The surface our binder covers has two neighbouring patches. One is a helix and the loop leading into it, rich in polar and positively charged side chains. The other is a mostly helical stretch that displays an arginine, a leucine and a tyrosine. Both belong to our target, a Phage-Barnase-EndoU-ColicinE5/D-RelE like nuclease 3 domain-containing protein from Eubacteriales.

Here is the target sequence, which may be one domain of that protein: MKKVGEFTEKIINQLQLNIPIGTPILVGNSNENHIKARHLYEYEQYYDRLPDIIAHPDYIGLSPKDNSVQFVKNFIVNSEYIRVAVKVTHNGKSFVKTMHLLSTCNAERYIQKGTLKKLDNK

And here is our starting design, a helical minibinder of 88 residues: NNGALFTEEQLRELLAKAREVMAELKAAGELTEEARDDLEEFAYSLKRQLARGPEDRAFALSVRYDLGVVAKYFEKVLGAEEAEALQQ

The predicted pose of the binder on its target:
Amino acid sequence: MKKVGEFTEKIINQLQLNIPIGTPILVGNSNENHIKARHLYEYEQYYDRLPDIIAHPDYIGLSPKDNSVQFVKNFIVNSEYIRVAVKVTHNGKSFVKTMHLLSTCNAERYIQKGTLKKLDNK
Amino acid sequence: NNGALFTEEQLRELLAKAREVMAELKAAGELTEEARDDLEEFAYSLKRQLARGPEDRAFALSVRYDLGVVAKYFEKVLGAEEAEALQQ
């Protein structure tokens, strides 16, 4: 298990999460291998950026499907949205479930609908 | 041989079929948000693969994975036989 970030007070408050400030976000070898096997392009181009996506997302949200916490960063130079899905467990830990390229069409639709929210920079 | 998972012709056919399936589901009132999302991600991965060329491995695994995800929509609209043929 490798720590790639943590839940900040800002993110917890904005998403109204019921978890402690500083809850660690971890990635295991099985999660990394899953990402590599399913999302080879994203793995090769962005996996090294995983801590940055967690620390400095452009958008955050809760998945209505499985309640995972979504971290989305727009890599403007490449015109690509990367979505990292983090699952929170009842043991006070959280895990990167997956990382994938999110189509521009879907990203913009989620932003318009409010299921992805711009991170509050107050 | 070049090791490509899909030919350019296969990628273009899949993109056309994805658009057809989305339109048919919409016309039937059966295009759920999940179906739209899945088909849009598949179309996106196909377009990215086409732009990079069929021998570029960058999106080939994503295309194969996304095809597996949308197979249920292909089966629903096109029938099991045609849906299976497209996955070959």

The binder's second helix lies along the first patch, from target Leu101 to Lys113, and reaches across to target Glu80. Its third helix meets the other patch, around target Arg38, Leu40 and Tyr41. Every structure and outcome here is computed, and none has been measured in an experiment. At each step we make one or two swaps in the current lead, the best design so far, and carry them forward only if the variant ranks higher.

We begin with p.Tyr44His and p.Phe59Leu, which together severely compromise predicted affinity. In the current lead, binder Tyr44 rests against target Leu101 and Ser103, and binder Phe59 against target Tyr41. With both swaps, the binder can no longer be placed reliably. Smaller side chains may cover these surfaces too poorly, but we cannot say which swap is responsible.

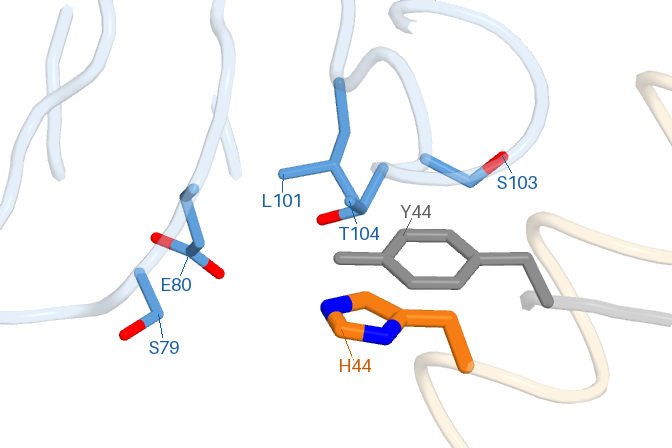
Here is p.Tyr44His, with the old side chain in gray, the new one in orange, and target residues including Glu80, Leu101 and Ser103 in blue. Here and below, any dashes link polar atoms that lie close in one sampled model; the text goes by what most predictions agree on, which may be fewer bonds.

Next we evaluate p.Tyr65Glu for its effect on binding, and the prediction is neutral. On the third helix, a ring that leans on target Arg38 becomes a carboxylate that forms a salt bridge with it, while binder Glu41 loses touch with target Leu102. One way of engaging the arginine seems about as good as the other, so we keep the tyrosine.

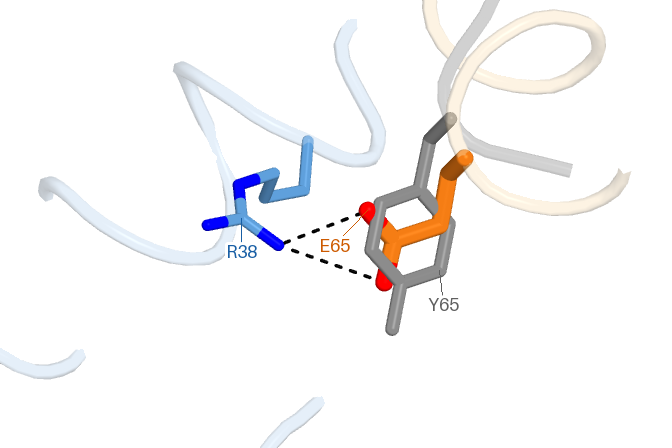
The p.Tyr65Glu swap is shown beside target Arg38.

The predicted effect of p.Leu61Asp on binding is neutral. The leucine, also on the third helix, sits against target Leu40, whereas the aspartate only grazes target Ala37 and Arg38. Elsewhere, binder Phe59 reaches target Leu101 and binder Ser62 hydrogen bonds to the backbone of target Arg38, although binder Glu41 again leaves target Leu102. These gains and losses may cancel, and the current lead stands.

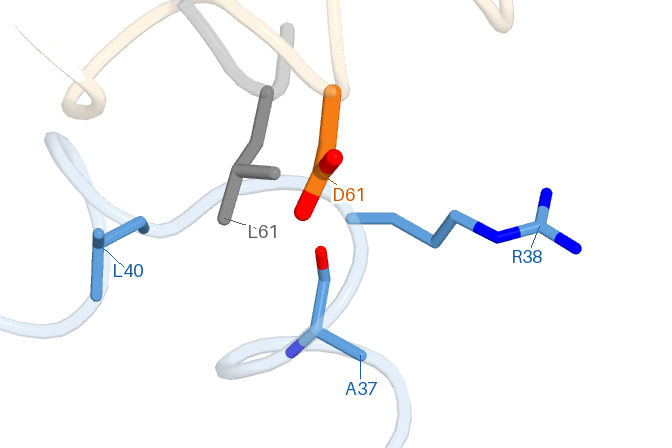
Target Ala37, Arg38 and Leu40 appear alongside p.Leu61Asp.

The p.Gln87Met swap is expected to leave affinity about where it is. This position lies on the fourth helix, and neither side chain makes lasting contact with the target. Binder Phe59 again picks up target Leu101, without an evident benefit.

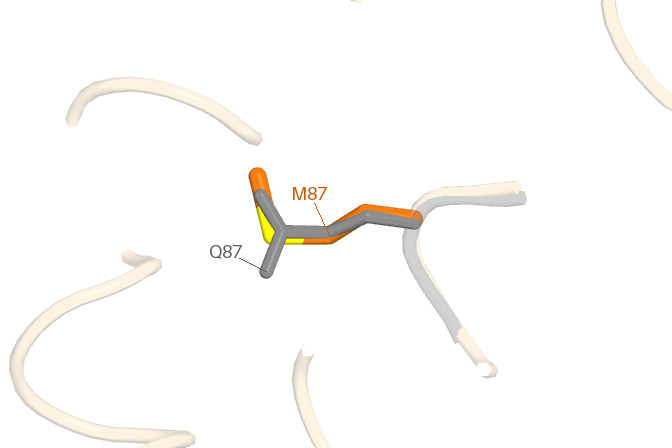
This is p.Gln87Met, with no target residue near enough to draw.

When we assess p.Arg57Lys, the computed call on binding is neutral. The arginine, on the third helix, has no stable partner on the target, and the lysine keeps its charge while just brushing target Leu40. Binder Phe59 meets target Leu101 here too, but nothing is carried forward.

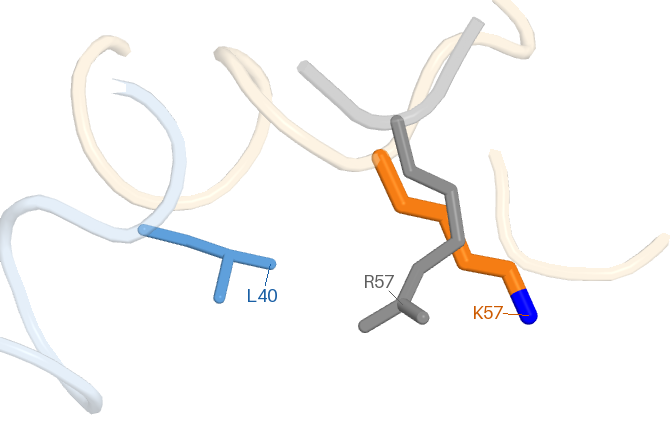
Here p.Arg57Lys is drawn with target Leu40.

The joint effect of p.Glu41Asn and p.Arg48Lys on modelled binding is neutral. Binder Glu41, on the second helix, fits against target Leu102 and Ser103, and hydrogen bonds to the backbone and side chain of that serine and to target Asn106. Asparagine gives this up for glancing contact with target Leu101 and Asn106. At binder position 48, lysine preserves the salt bridge to target Glu80. The contacts do not explain why losing those hydrogen bonds costs so little, and one swap could be masking the other. We keep neither.

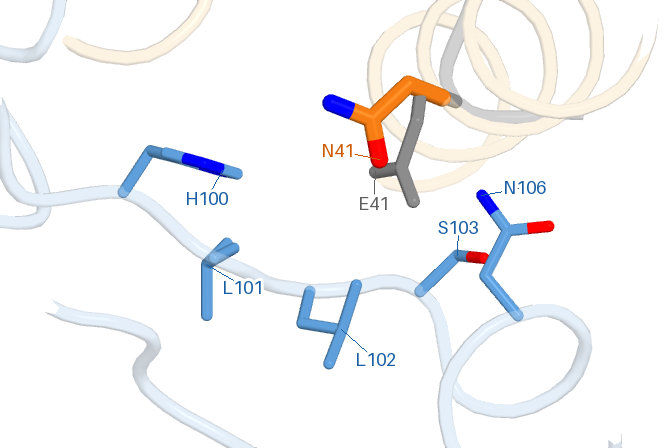
The p.Glu41Asn swap appears with target residues including Leu101, Leu102, Ser103 and Asn106.

Together, p.Glu33Arg and p.Glu41Asp sharply reduce predicted affinity, leaving no dependable bound arrangement. Binder Glu33, on the second helix, ordinarily forms a salt bridge with target Lys113, so arginine would bring like charges together. Aspartate keeps the charge at binder position 41 but is one carbon shorter, and may fall short of target Ser103 and Asn106. Since the similarly short asparagine is tolerated in the previous pair, the charge reversal is a reasonable suspect, though this step does not isolate it.

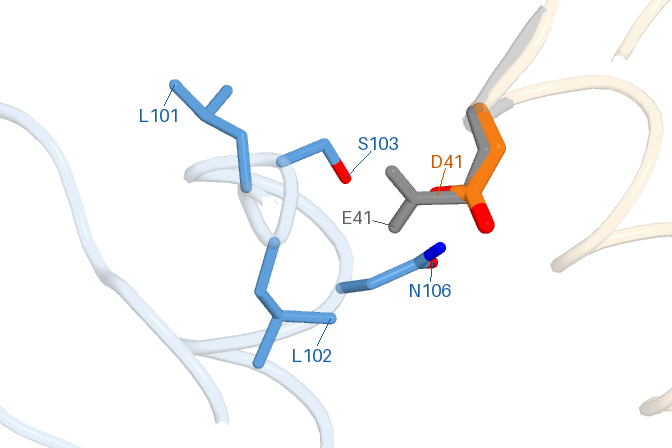
With the variant laid onto the earlier design's pose, p.Glu41Asp is shown by target Leu101, Leu102, Ser103 and Asn106.

Now we evaluate p.Arg52His with p.Leu61His, and the binding prediction is neutral. Binder position 52, on the second helix, has no persistent target contact before or after. Histidine at binder position 61 stays against target Leu40 and adds a hydrogen bond to the backbone of target Ala37. That position apparently accepts quite varied chemistry, and the current lead is unchanged.

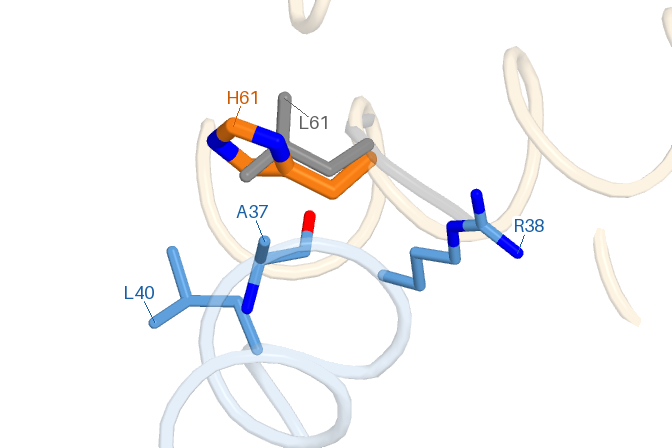
Here is p.Leu61His with target Ala37, Arg38 and Leu40.

The effect of p.Glu41Tyr on predicted binding is strongly negative. In place of the glutamate's hydrogen bonds to target Ser103 and Asn106, we get no trustworthy complex at all. The asparagine variant also loses those bonds and holds its rank, albeit with a second swap, so the likelier problem is fitting a bulky ring against this target loop.

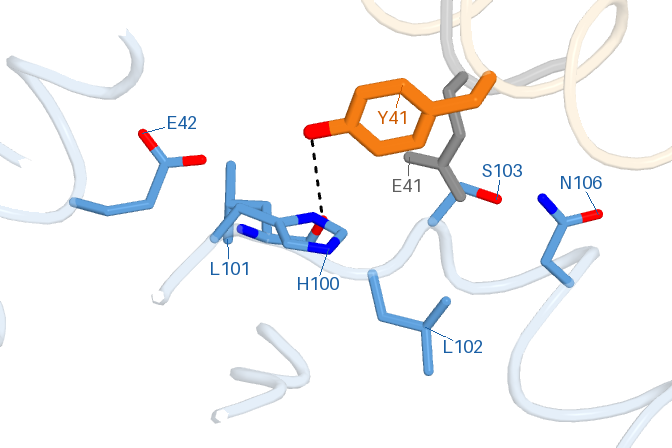
The p.Glu41Tyr swap is drawn among target residues including His100, Leu102, Ser103 and Asn106.

The p.Arg36Phe swap boosts predicted affinity. The binder's arginine, on the second helix, lies against target Arg109, which puts positive charges side by side. Phenylalanine keeps that contact and extends it to target Cys105. It plausibly relieves repulsion while offering a flat, nonpolar face that suits both arginine and cysteine. This variant becomes the current lead.

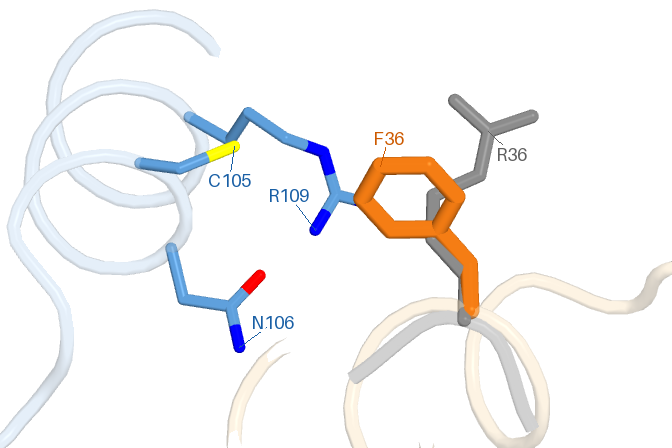
Target Cys105, Asn106 and Arg109 are shown with p.Arg36Phe.

On that background we evaluate p.Asp37Gln, and the computed call on binding is strongly unfavorable. Binder Asp37, on the second helix, forms a salt bridge with target Arg109 and a hydrogen bond with target Tyr110. Glutamine loses both, although it still nestles against target Asn106 and Tyr110 and keeps the backbone hydrogen bond to that asparagine. Binder Leu61 also parts from target Leu40. Filling the space seems insufficient here without the short, charged side chain.

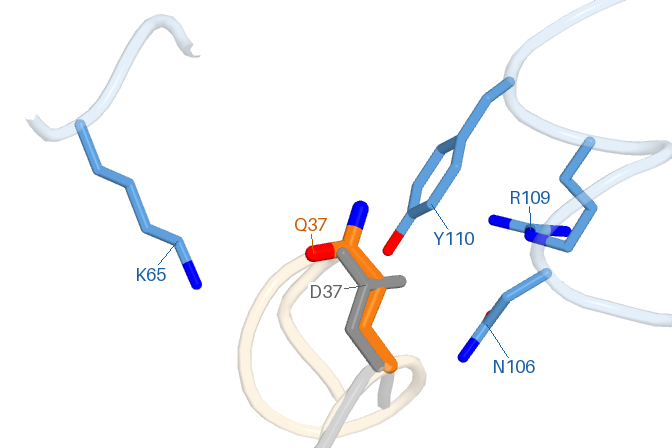
Here p.Asp37Gln appears with target Lys65, Asn106, Arg109 and Tyr110.

The modelled effect of p.Arg57Glu on binding is neutral. In the current lead this arginine only skims target Leu40, and the glutamate finds no regular partner, while binder Arg48 settles against target Glu80. Even a charge reversal passes, probably because the position is peripheral. We retain the arginine.

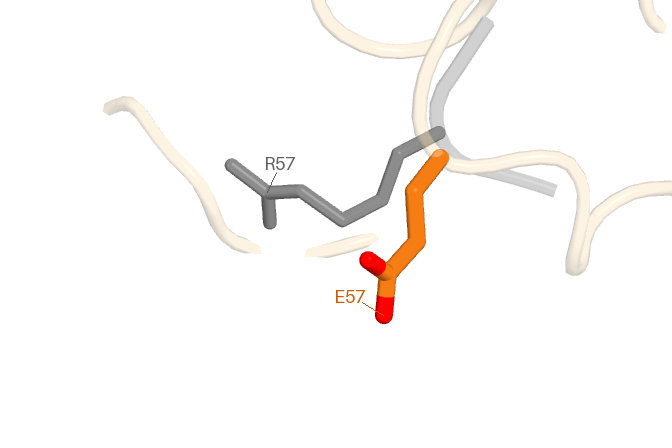
This view shows p.Arg57Glu, with no target residue close enough to include.

Combining p.Glu33His and p.Asp37Val badly compromises expected affinity, and no convincing bound structure emerges. The pair removes the acids that engage target Lys113 and Arg109, and valine's side chain cannot hydrogen bond to target Tyr110. Given the glutamine result, losing binder Asp37 could be enough, but the share of each swap is unknown.

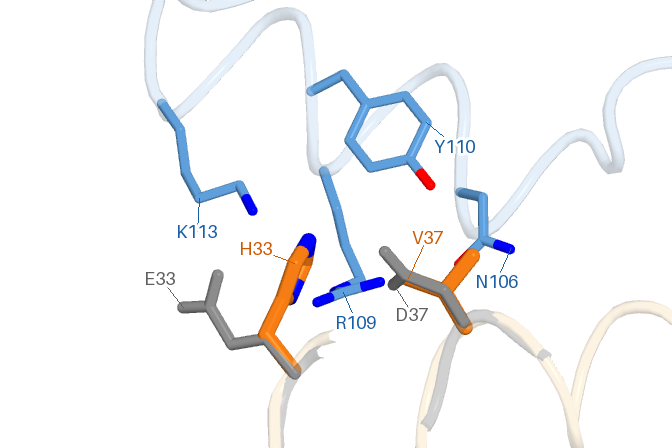
The variant carrying p.Glu33His and p.Asp37Val is laid onto the earlier design's pose, beside target Asn106, Arg109, Tyr110 and Lys113.

We assess p.Asp37Tyr alone, and the binding prediction is strongly unfavorable. Again the binder has no reliable placement. Tyrosine can form hydrogen bonds, but its hydroxyl sits at the end of a large ring and offers target Arg109 no negative charge. Like the glutamine and valine variants, it points to a need for a compact acid, so binder Asp37 stays.

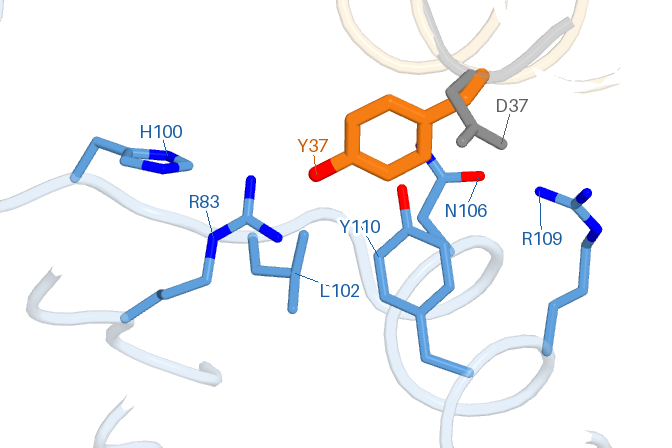
Overlaid on the earlier design's pose, p.Asp37Tyr is shown with target residues including Leu102, Asn106, Arg109 and Tyr110.

The predicted effect of p.Arg48Gln with p.Ala58Val on binding is neutral. Glutamine gives up the salt bridge to target Glu80, but binder Arg52 takes it over, also touching and hydrogen bonding to target Tyr41. Valine, on the third helix, stays against that tyrosine and adds target Leu40, while losing the alanine's backbone hydrogen bond to the tyrosine. Binder Phe36 and Tyr44 lose contact with target Cys105 and Leu101, respectively. A neighbouring arginine may be compensating here, and neither swap is kept.

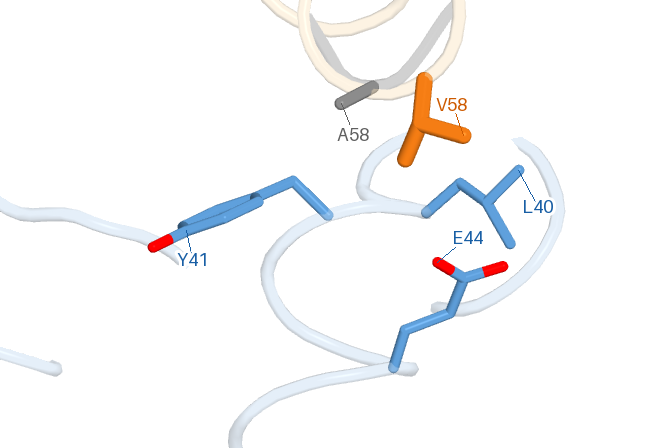
Here is p.Ala58Val near target Leu40, Tyr41 and Glu44.

The p.Glu24Arg swap spares predicted affinity. It sits on the first helix, where neither side chain holds a contact with the target, so the charge presumably matters little. The current lead stays.

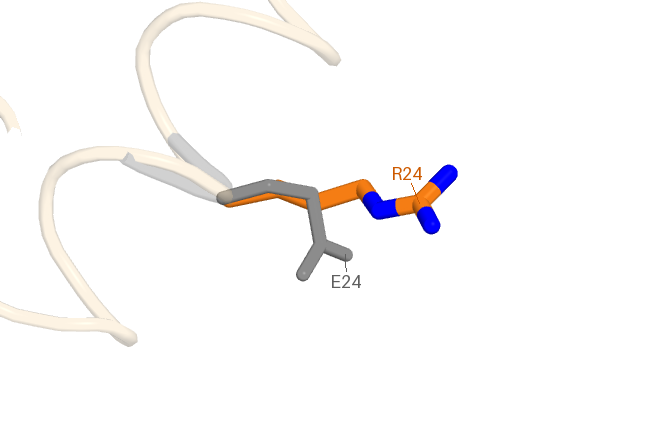
The p.Glu24Arg swap is shown without target residues, as none lies close enough.

We evaluate p.Phe59Met together with p.Leu61Val, and the computed call on binding is favorable. Methionine keeps the phenylalanine's contact with target Tyr41 but lets go of target Leu101. Valine holds on to target Leu40 and trades target Ala37 for Arg38. Around them, binder Arg48 hydrogen bonds to target Tyr41, binder Arg52 leans on that ring, and binder Ser62 hydrogen bonds to target Glu42, though binder Asp37 fits less closely against target Asn106. Less bulky hydrophobic side chains may let the third helix settle better. The credit belongs to the pair, and both enter the current lead.

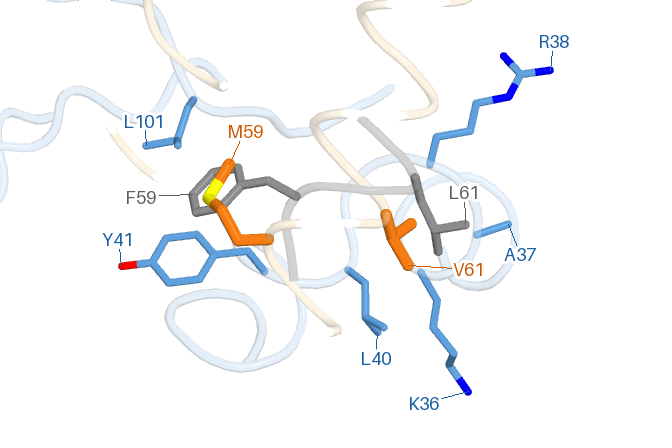
Both p.Phe59Met and p.Leu61Val appear with target residues including Ala37, Arg38, Leu40, Tyr41 and Leu101.

The effect of p.Arg48Lys alone on predicted binding is positive. Lysine keeps the salt bridge to target Glu80 and the contact with target Leu101, and now lies snugly against that glutamate. It gives up the arginine's interactions with target Tyr41, whose backbone gains hydrogen bonds with binder Ser62 and the backbone of binder Ala58. The slimmer side chain may leave room for the third helix to close in. Such a benefit might also offset a cost of p.Glu41Asn in the earlier pair, although the background differs. We carry the lysine forward.

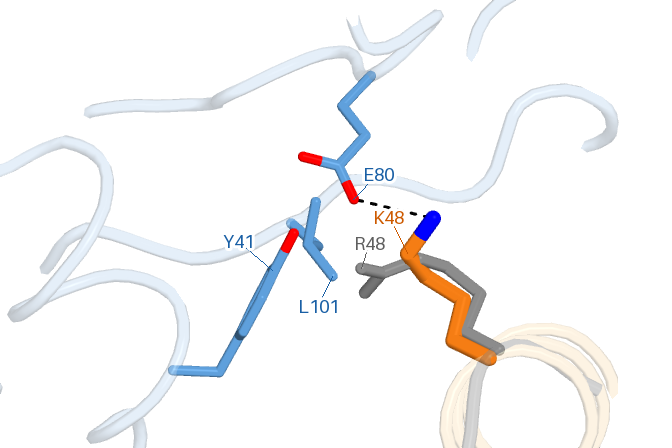
Here p.Arg48Lys is drawn with target Tyr41, Glu80 and Leu101.

That gives us the best design of the series, which carries p.Arg36Phe, p.Arg48Lys, p.Phe59Met and p.Leu61Val. It ranks far above the start, and its interface is predicted with confidence.

Its sequence is: NNGALFTEEQLRELLAKAREVMAELKAAGELTEEAFDDLEEFAYSLKKQLARGPEDRAMAVSVRYDLGVVAKYFEKVLGAEEAEALQQ

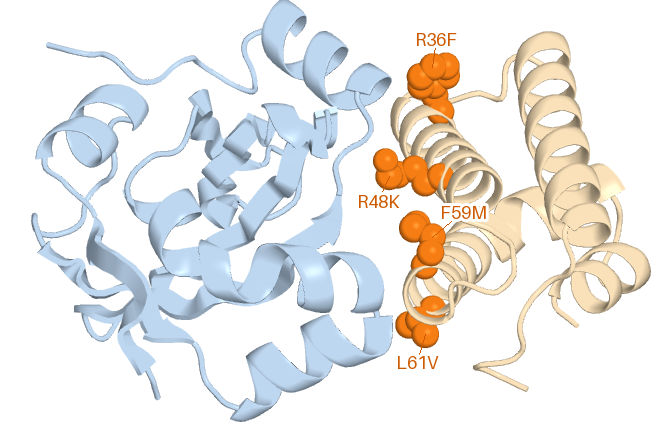
The whole final complex has the target in pale blue and the binder in pale orange, with side chains that differ from the start as orange spheres.

So what does this target want from a binder? Along the second helix, the predictions favor acids that meet its polar, positive patch. The clearest case is binder Asp37, facing target Arg109 and Tyr110, where every variant with a replacement fares far worse. They also favor keeping binder Glu41 against target Ser103 and Asn106. Binder Glu33 near target Lys113 and binder Tyr44 over target Leu101 look worth preserving, though neither is tested alone. At binder position 36 they prefer phenylalanine to arginine, and at position 48 lysine as the partner for target Glu80.

On the third helix, the predictions favor moderately sized hydrophobic side chains, with binder Met59 and Val61 together covering target Tyr41 and Leu40, and small residues at binder positions 58 and 62 hydrogen bonding to the target backbone. Swaps at binder positions 24, 57, 65 and 87 make little difference. What they warn against is removing the acid at binder position 37, putting a large ring at 41 and, less certainly, placing a positive charge at 33 or shrinking the side chains at 44 and 59 together.